# Minibinder substitutions against a UbiD family decarboxylase

The target is a UbiD family decarboxylase from a Synergistaceae bacterium.

Target sequence: MDLKDIKTKRLSDIEKKIFFLAWLNEKLKAVGSRALPVLVGGSAVQLYTGGNYMSVDMDIYIDDIMPAVGILEKYGFVKTGRHYFSAEYDLLAEFVSGCIPEKIREIEYKGKTVLISSPEEMIIDRLNAAKWRNIPKDLEWARVILSLKTELDMDYLYKRAKEEDIVDYLEMALRKNAEIAGSYPDIELG

Starting binder sequence: MSEELRRLIREFERLLSSGRRPDFDRIRELVAVWQEIERRAESDPGAAEEVEVLEDQFEAFLRRR

Predicted structure:
């Protein structure tokens, strides 16, 4: 894969991010890395919402960041604080660590596999932040994800919520799961 | 801290404060100034704390919605 295709094919912001992850996975394999990059955070929400949720950066979970950093630097990304930025492609990536997403979705993109955190994992992650890190805004993000039209495994959600002791927060989010969708106005929808 | 580094820090702070939401035109300007700040800060040990504060401000800017 060639990053120049982002410009020559005029990829949308979402497809650009998917292309980049497929490209990074290919380059990691080419240097003998077993690391598997997984899209998480706001860009995963952006993907599931068809771009209705806007995110300027990409949070990428990866078990070993050093090969990925080496690849990005070789291809003209520059470190800017905690991010790696390509001005040529308008790509801004942050490598994050922590708990590995237990449930991951695979997407096929032009014969390449792309790994994305499941909506269920993103709901659990946001509810943990709301309850245990006292970040009330993340309850609203869980509501946004719950309001998606994608099929959710509710048995998995309750199992994980019990394991994390956040069932009370899951039930709070279910009561008002539509409110945040209205925070991003779409003038053309009326 | 040198006069030039202090000027660059003020320019970076101005760029951070001049808009509400991040966009890539603004991010390109911020990154260009940041690269000069980092390069000059390598030879100025008194700048480390101020650069750390700027990094936090940049991260906050990127998270604006």
């Amino acid at each position: 894969m060639d990053l120049k295709d982002i410009k020559t094919k005029r990829l949308s912001d979402i497809e650009k991010k998917i292309f980049f992850l497929a490209w990074l996975n290919e380059k990691l394999k080419a240097v003998g890395s077993r690391a598997l990059p997984v899209l998480v955070g706001g860009s995963a929400v952006q993907l599931y919402t068809g771009g209705n949720y806007m995110s300027v950066d990409m949070d990428i979970y990866i078990d070993d960041i050093m090969p990925a950093v080496g690849i990005l630097e070789k291809y003209g990304f520059v470190k800017t604080g905690r991010h790696y930025f390509s001005a040529e492609y308008d790509l801004l990536a942050e490598f994050v660590s922590g708990c590995i997403p237990e449930k991951i979705r695979e997407i096929e993109y032009k014969g390449k596999t792309v790994l994305i955190s499941s909506p269920e994992e993103m709901i659990i992650d946001r509810l943990n932040a709301a309850k245990w890190r006292n970040i009330p805004k993340d309850l609203e993000w869980a509501r946004v994800i719950l309001s998606l039209k994608t099929e959710l495994d509710m048995d998995y959600l309750y199992k994980r919520a019990k394991e994390e002791d956040i069932v009370d927060y899951l039930e709070m989010a279910l009561r008002k799961n539509a409110e945040i969708a209205g925070s991003y106005p779409d003038i053309e929808l009326g | 801290m040198s006069e030039e580094l202090r000027r660059l820090i003020r320019e970076f702070e101005r760029l951070l404060s001049s808009g509400r939401r991040p966009d890539f035109d603004r991010i390109r300007e911020l990154v260009a100034v940041w690269q000069e700040i980092e390069r000059r800060a390598e030879s100025d040990p008194g700048a480390a704390e101020e650069v750390e504060v700027l990094e936090d401000q940049f991260e906050a800017f990127l998270r604006r919605r």

All structures and binding outcomes described here are computed predictions, not measurements.

## E55K

Binder E55, in helix 3, rests against target G81 and hydrogen-bonds to the backbone of target R82. The lysine variant ranks lower than the starting design, which remains the working design. K55 only grazes G81 and loses the hydrogen bond. A positive side chain is probably a poor neighbor for this arginine-bearing loop.

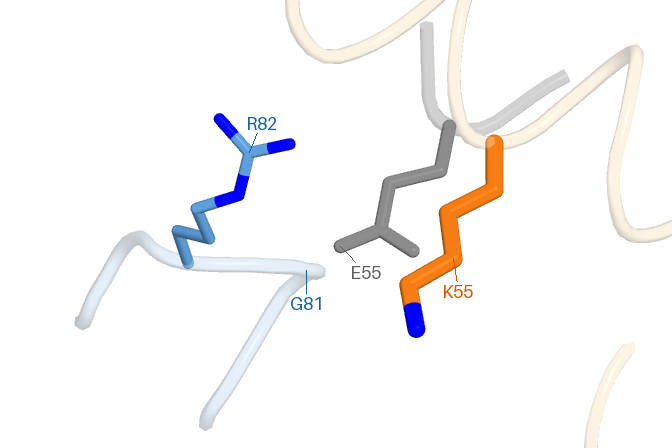
E55K beside target G81 and R82, with the old side chain in gray, the new one in orange and target residues in blue. Each close-up shows one of several predicted models, with close polar atoms joined by dashes; only those that persist from model to model count as bonds in the text.

## F24I

In helix 2, binder F24 lies against target V56, F85 and D90. Substituting isoleucine is predicted to be highly damaging. I24 keeps F85 and D90 but no longer reaches V56, and binder R28, W34 and L62 also lose contacts. The broad phenyl ring likely spans this patch in a way that a smaller, branched side chain cannot.

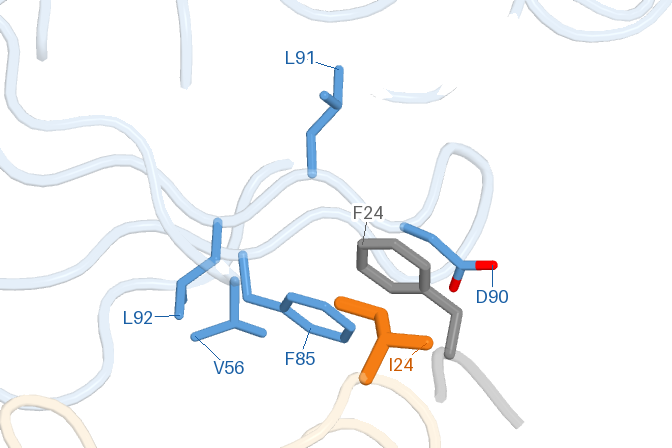
F24I with target V56, F85, D90, L91 and L92.

## R28Y

One turn along helix 2, binder R28 contacts target F85 and A87 and forms a salt bridge with target D90. With tyrosine here, the design ranks far lower. Y28 still touches F85 and A87, but the salt bridge is gone, which suggests that covering this surface is not enough without the charge pairing.

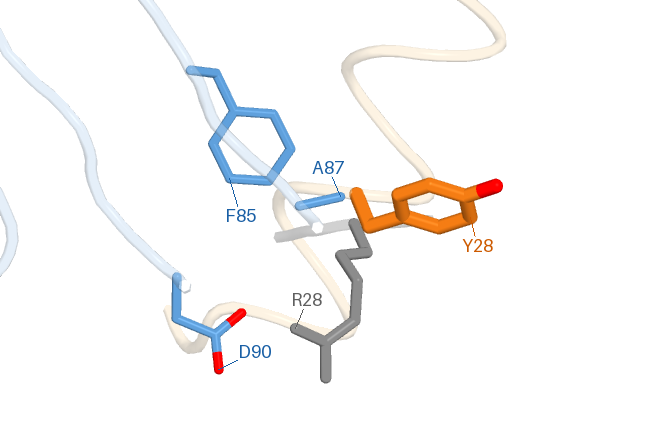
R28Y with target F85, A87 and D90.

## I27L

Binder I27, also in helix 2, touches target F85. Its isomer leucine is predicted to be damaging. L27 retains F85 and adds target L92, while binder F24 picks up target L91. These gains do not explain the drop, though the different branching may subtly alter how the helix sits.

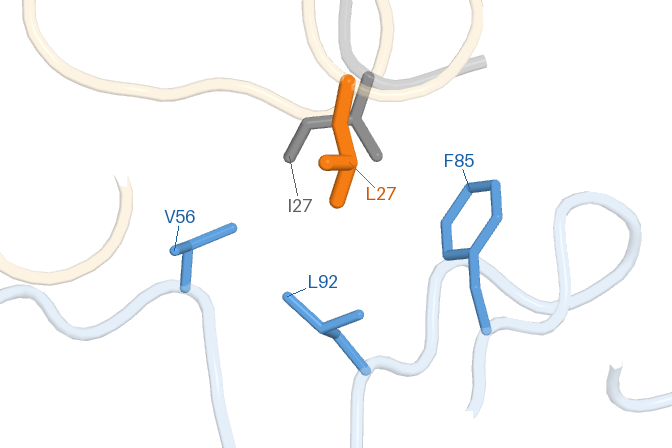
I27L near target V56, F85 and L92.

## R28L

This substitution puts leucine in place of the binder arginine that lies along target F85 and A87 and pairs with D90. The variant ranks much lower. No reliable bound arrangement emerges, so its contacts cannot be read. Like tyrosine, leucine has no charge to offer D90, a plausible shared cause.

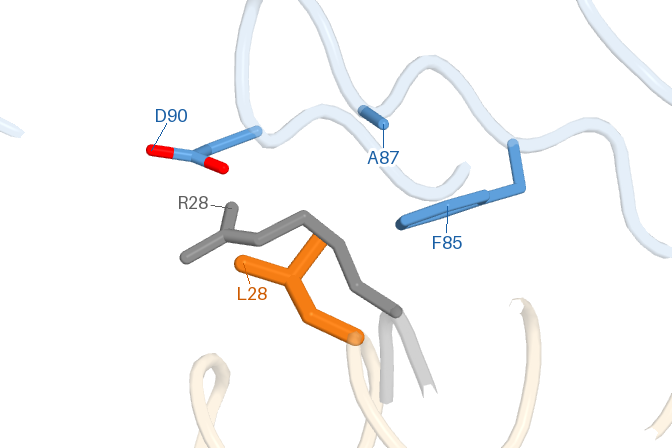
R28L with target F85, A87 and D90.

## F24K and R28F

Two binder residues change together: F24, which covers target V56, F85 and D90, and R28, the salt-bridge partner of D90. The pair is predicted to be severely damaging.

The binder shifts on the target. K24 forms salt bridges with target D13 and D90, and F28 lies against target S86, A87 and D90 through L92. Meanwhile, binder P22 leaves target V56, and binder V31 and W34 leave target T80. Supplying a positive charge from another position apparently cannot make up for the disturbed packing, although the two substitutions' effects cannot be separated.

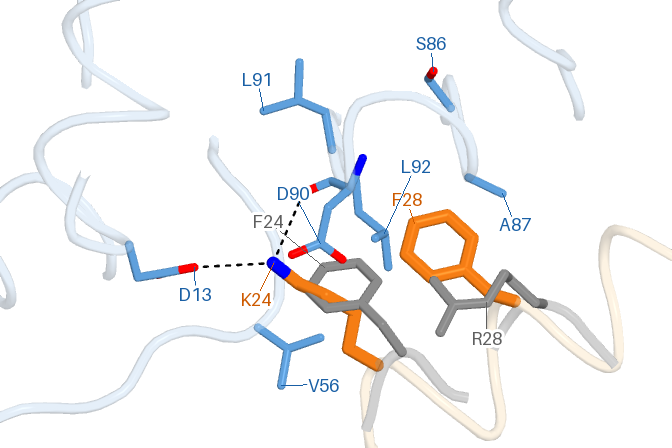
F24K and R28F with target D13, V56, S86, A87, D90, L91 and L92.

## F24H

Histidine replaces the binder phenyl ring that sits on target V56, F85 and D90. This variant falls far below the working design. H24 hydrogen-bonds to target D13 and abandons the original patch, and binder R28 loses touch with target F85 and A87. Together with the isoleucine result, this suggests that the position needs both size and hydrophobicity.

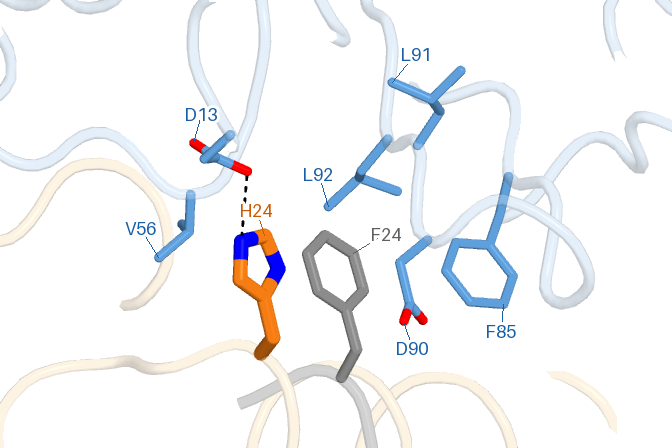
F24H with target D13, V56, F85, D90, L91 and L92.

## E59K

Binder E59, in helix 3, forms a salt bridge and a backbone hydrogen bond with target R82 and hydrogen-bonds to target H83, but it also sits near the like-charged target E94. Reversing its charge is predicted to be tolerated, with essentially no change in rank, and the working design stays as it is.

K59 turns to the target's acidic cluster of D57, D59 and E94, while binder R63 loses its salt bridges to the latter two. The lysine seems to trade one set of charge pairs for another without net gain.

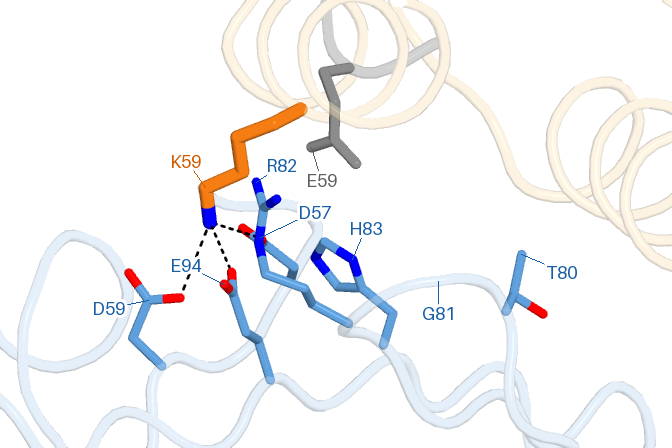
E59K among target D57, D59, T80, G81, R82, H83 and E94.

## I27M

Methionine offers a longer, more flexible alternative to binder I27 and its contact with target F85. The substitution is predicted to be strongly damaging. Like leucine, M27 touches both F85 and target L92, and here binder R63 also loses its salt bridge to target D59. The contacts give no clear cause, but both results fit a preference for isoleucine's compact, beta-branched shape.

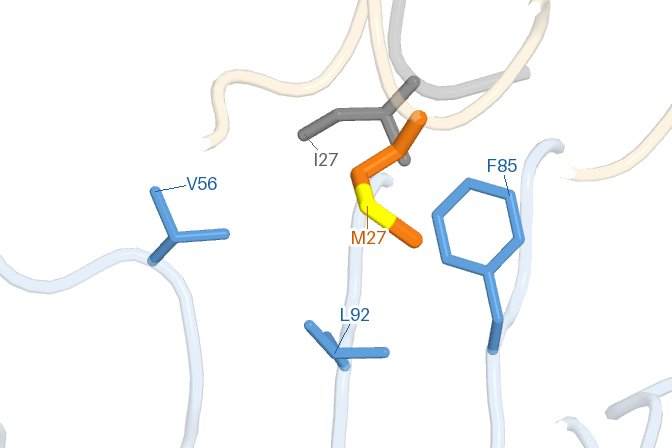
I27M near target V56, F85 and L92.

## P22L and R28N

Binder P22 sits in the loop before helix 2 and touches target V56, while R28 contacts target F85, A87 and D90. Changing them to leucine and asparagine ranks far lower, and the binder's placement becomes too uncertain to interpret. Losing the D90 salt bridge could be enough to account for this, so little can be concluded about P22L.

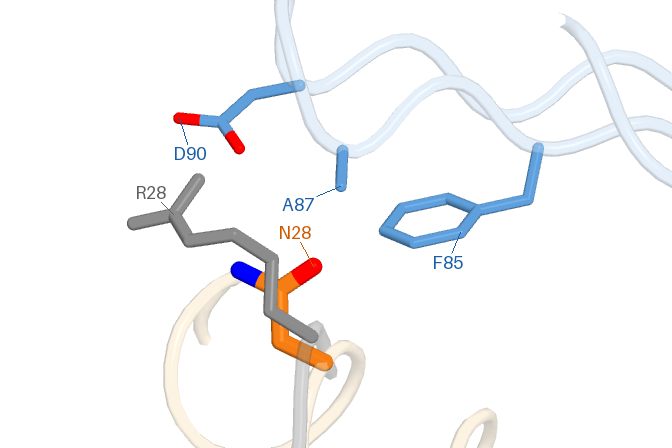
R28N with target F85, A87 and D90.

## R28F

Phenylalanine now replaces binder R28 on its own, at the site formed by target F85, A87 and D90. The predicted damage is large, and no dependable binding geometry appears. Every uncharged replacement here has fared badly, supporting the inference that arginine's pairing with D90 helps anchor helix 2.

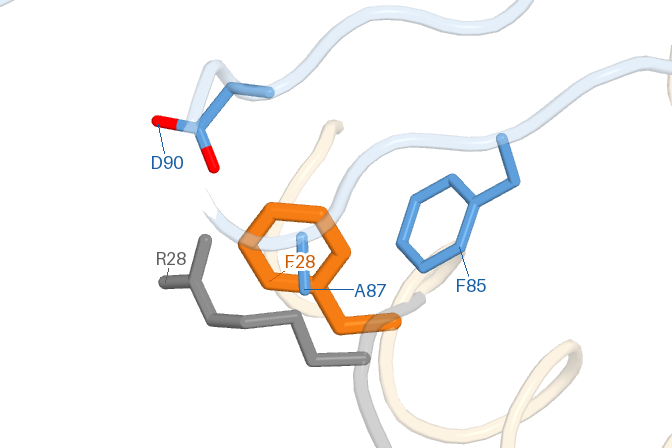
R28F with target F85, A87 and D90.

## L62I

Near the end of helix 3, binder L62 rests on target H83 and L92. Isoleucine is predicted to be advantageous, and this variant becomes the working design.

I62 keeps both contacts and adds target D57. Elsewhere, binder Q35 reaches target V78, and binder R65 packs less closely with target Y53. Branching nearer the backbone probably fills this part of the surface better while preserving hydrophobicity.

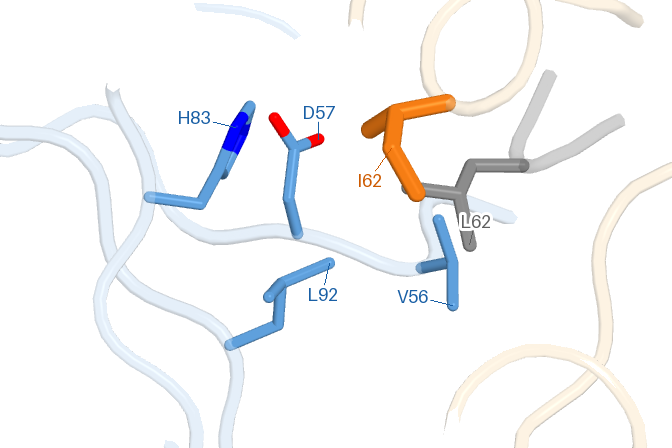
L62I with target V56, D57, H83 and L92.

## P22T and F58K

On the L62I background, threonine replaces binder P22, next to target V56, and lysine replaces binder F58, which lies on target T80 from helix 3. The combination ranks much lower.

T22 still touches V56. K58 exchanges the ring's packing for a hydrogen bond to the T80 backbone, and binder Q35 loses target V78. Removing aromatic bulk or loosening the proline loop could each be responsible.

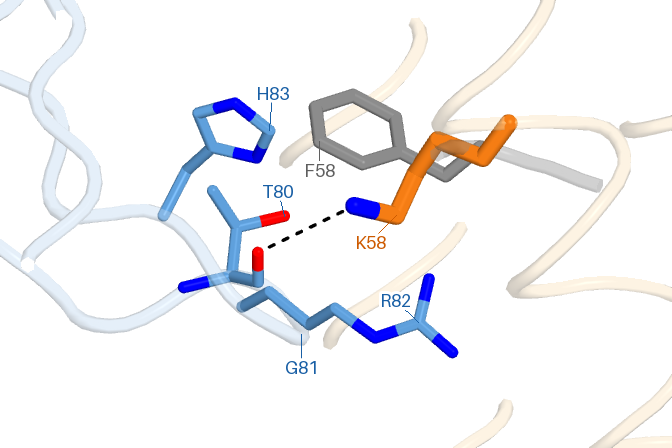
F58K with target T80, G81, R82 and H83.

## V31Y and F58H

Binder V31, in helix 2, contacts target T80 and F85, and binder F58 meets T80 from the other helix. Introducing tyrosine and histidine is predicted to be very damaging.

Y31 keeps valine's partners and extends to target V78, which binder Q35 no longer touches, while H58 makes only faint contact with T80. The tyrosine may be too bulky, or the histidine a poor packing substitute. Both variants lacking F58 rank far lower, though neither isolates it.

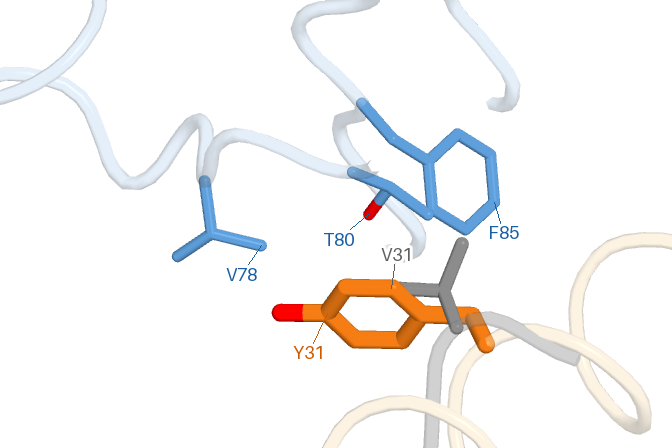
V31Y with target V78, T80 and F85.

## V31S and R65Q

Serine replaces binder V31, over target T80 and F85. Glutamine replaces the C-terminal binder R65, which in the working design hydrogen-bonds to target Y53 and pairs with target D138 but lies near the like-charged target R126. The variant ranks higher, and both substitutions enter the working design.

S31 keeps its packing and adds a hydrogen bond to T80. Q65 rests against Y53 and hydrogen-bonds to the backbone of target M54. Binder I27, W34 and Q35 gain contacts with target L92, G81 and the K79 backbone, respectively, while binder E59 releases target R82. A small polar residue may let helix 2 settle closer, and a neutral terminal side chain may relieve repulsion from R126, but neither substitution can be credited alone.

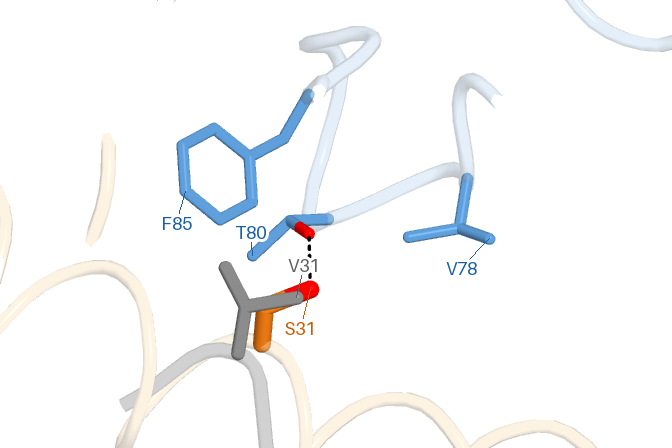
V31S with target V78, T80 and F85.

## S18T and I62L

Binder S18 is a loop residue with no persistent target contact, whereas I62 now touches target V56, D57, H83 and L92. Threonine at 18 with a return to leucine at 62 is predicted to be damaging, so neither is kept.

T18 likewise makes no lasting contact. L62 retains only H83 and L92, and the recent contacts from binder I27 to target L92 and binder Q35 to target K79 disappear. The reversal is the likelier cause, given the earlier gain from L62I alone.

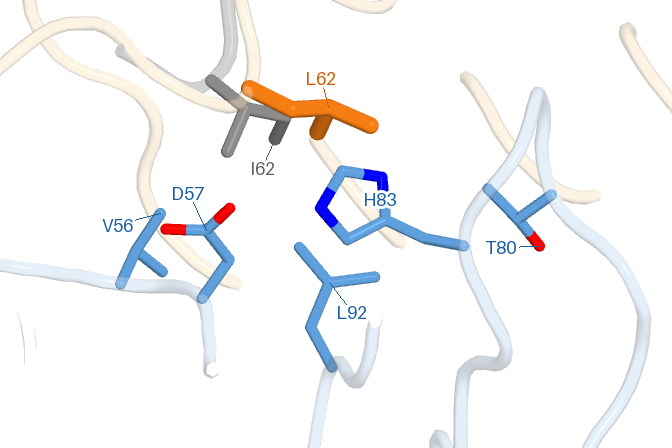
I62L with target V56, D57, T80, H83 and L92.

## The resulting design

The best design carries V31S, L62I and R65Q. It ranks far above the starting design, and its interface is predicted with confidence.

Final binder sequence: MSEELRRLIREFERLLSSGRRPDFDRIRELSAVWQEIERRAESDPGAAEEVEVLEDQFEAFIRRQ

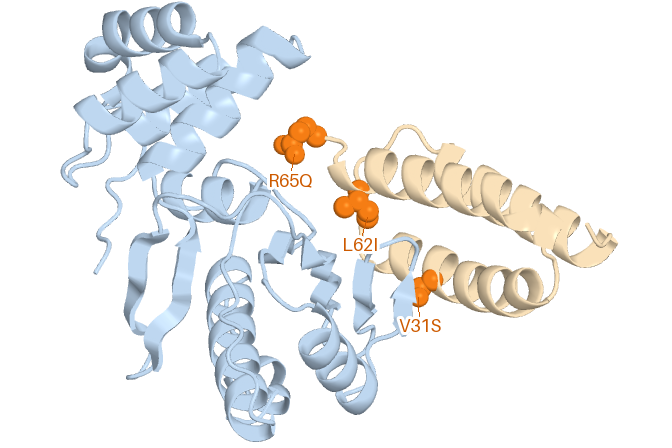
The whole final complex, with the target in pale blue, the binder in pale orange and side chains that differ from the start as orange spheres.

## What this target wants from a binder

The predictions favor hydrophobic coverage of target V56, F85 and L92, with a large nonpolar ring at binder position 24 and isoleucine at both 27 and 62. Beside this patch, they favor arginine at 28, paired with target D90.

Around target T80, the preferred design has a small hydrogen-bonding serine at binder 31, flanked by W34 and F58, and it ends in a neutral glutamine at 65 against target Y53 and M54. The evidence for 31, 58 and 65 comes only from paired substitutions.

Among the other charged positions, glutamate is favored over lysine at binder 55, where it pairs with target R82 in the final model. Binder R63 serves target D59 and E94, and binder 59 accepted either charge in the starting design.

The predictions argue against an uncharged residue at binder 28, a smaller or polar one at 24, lysine at 55, and leucine or methionine at 27. Even exchanging leucine and isoleucine changes the ranking, so side-chain shape deserves as much care here as chemical class.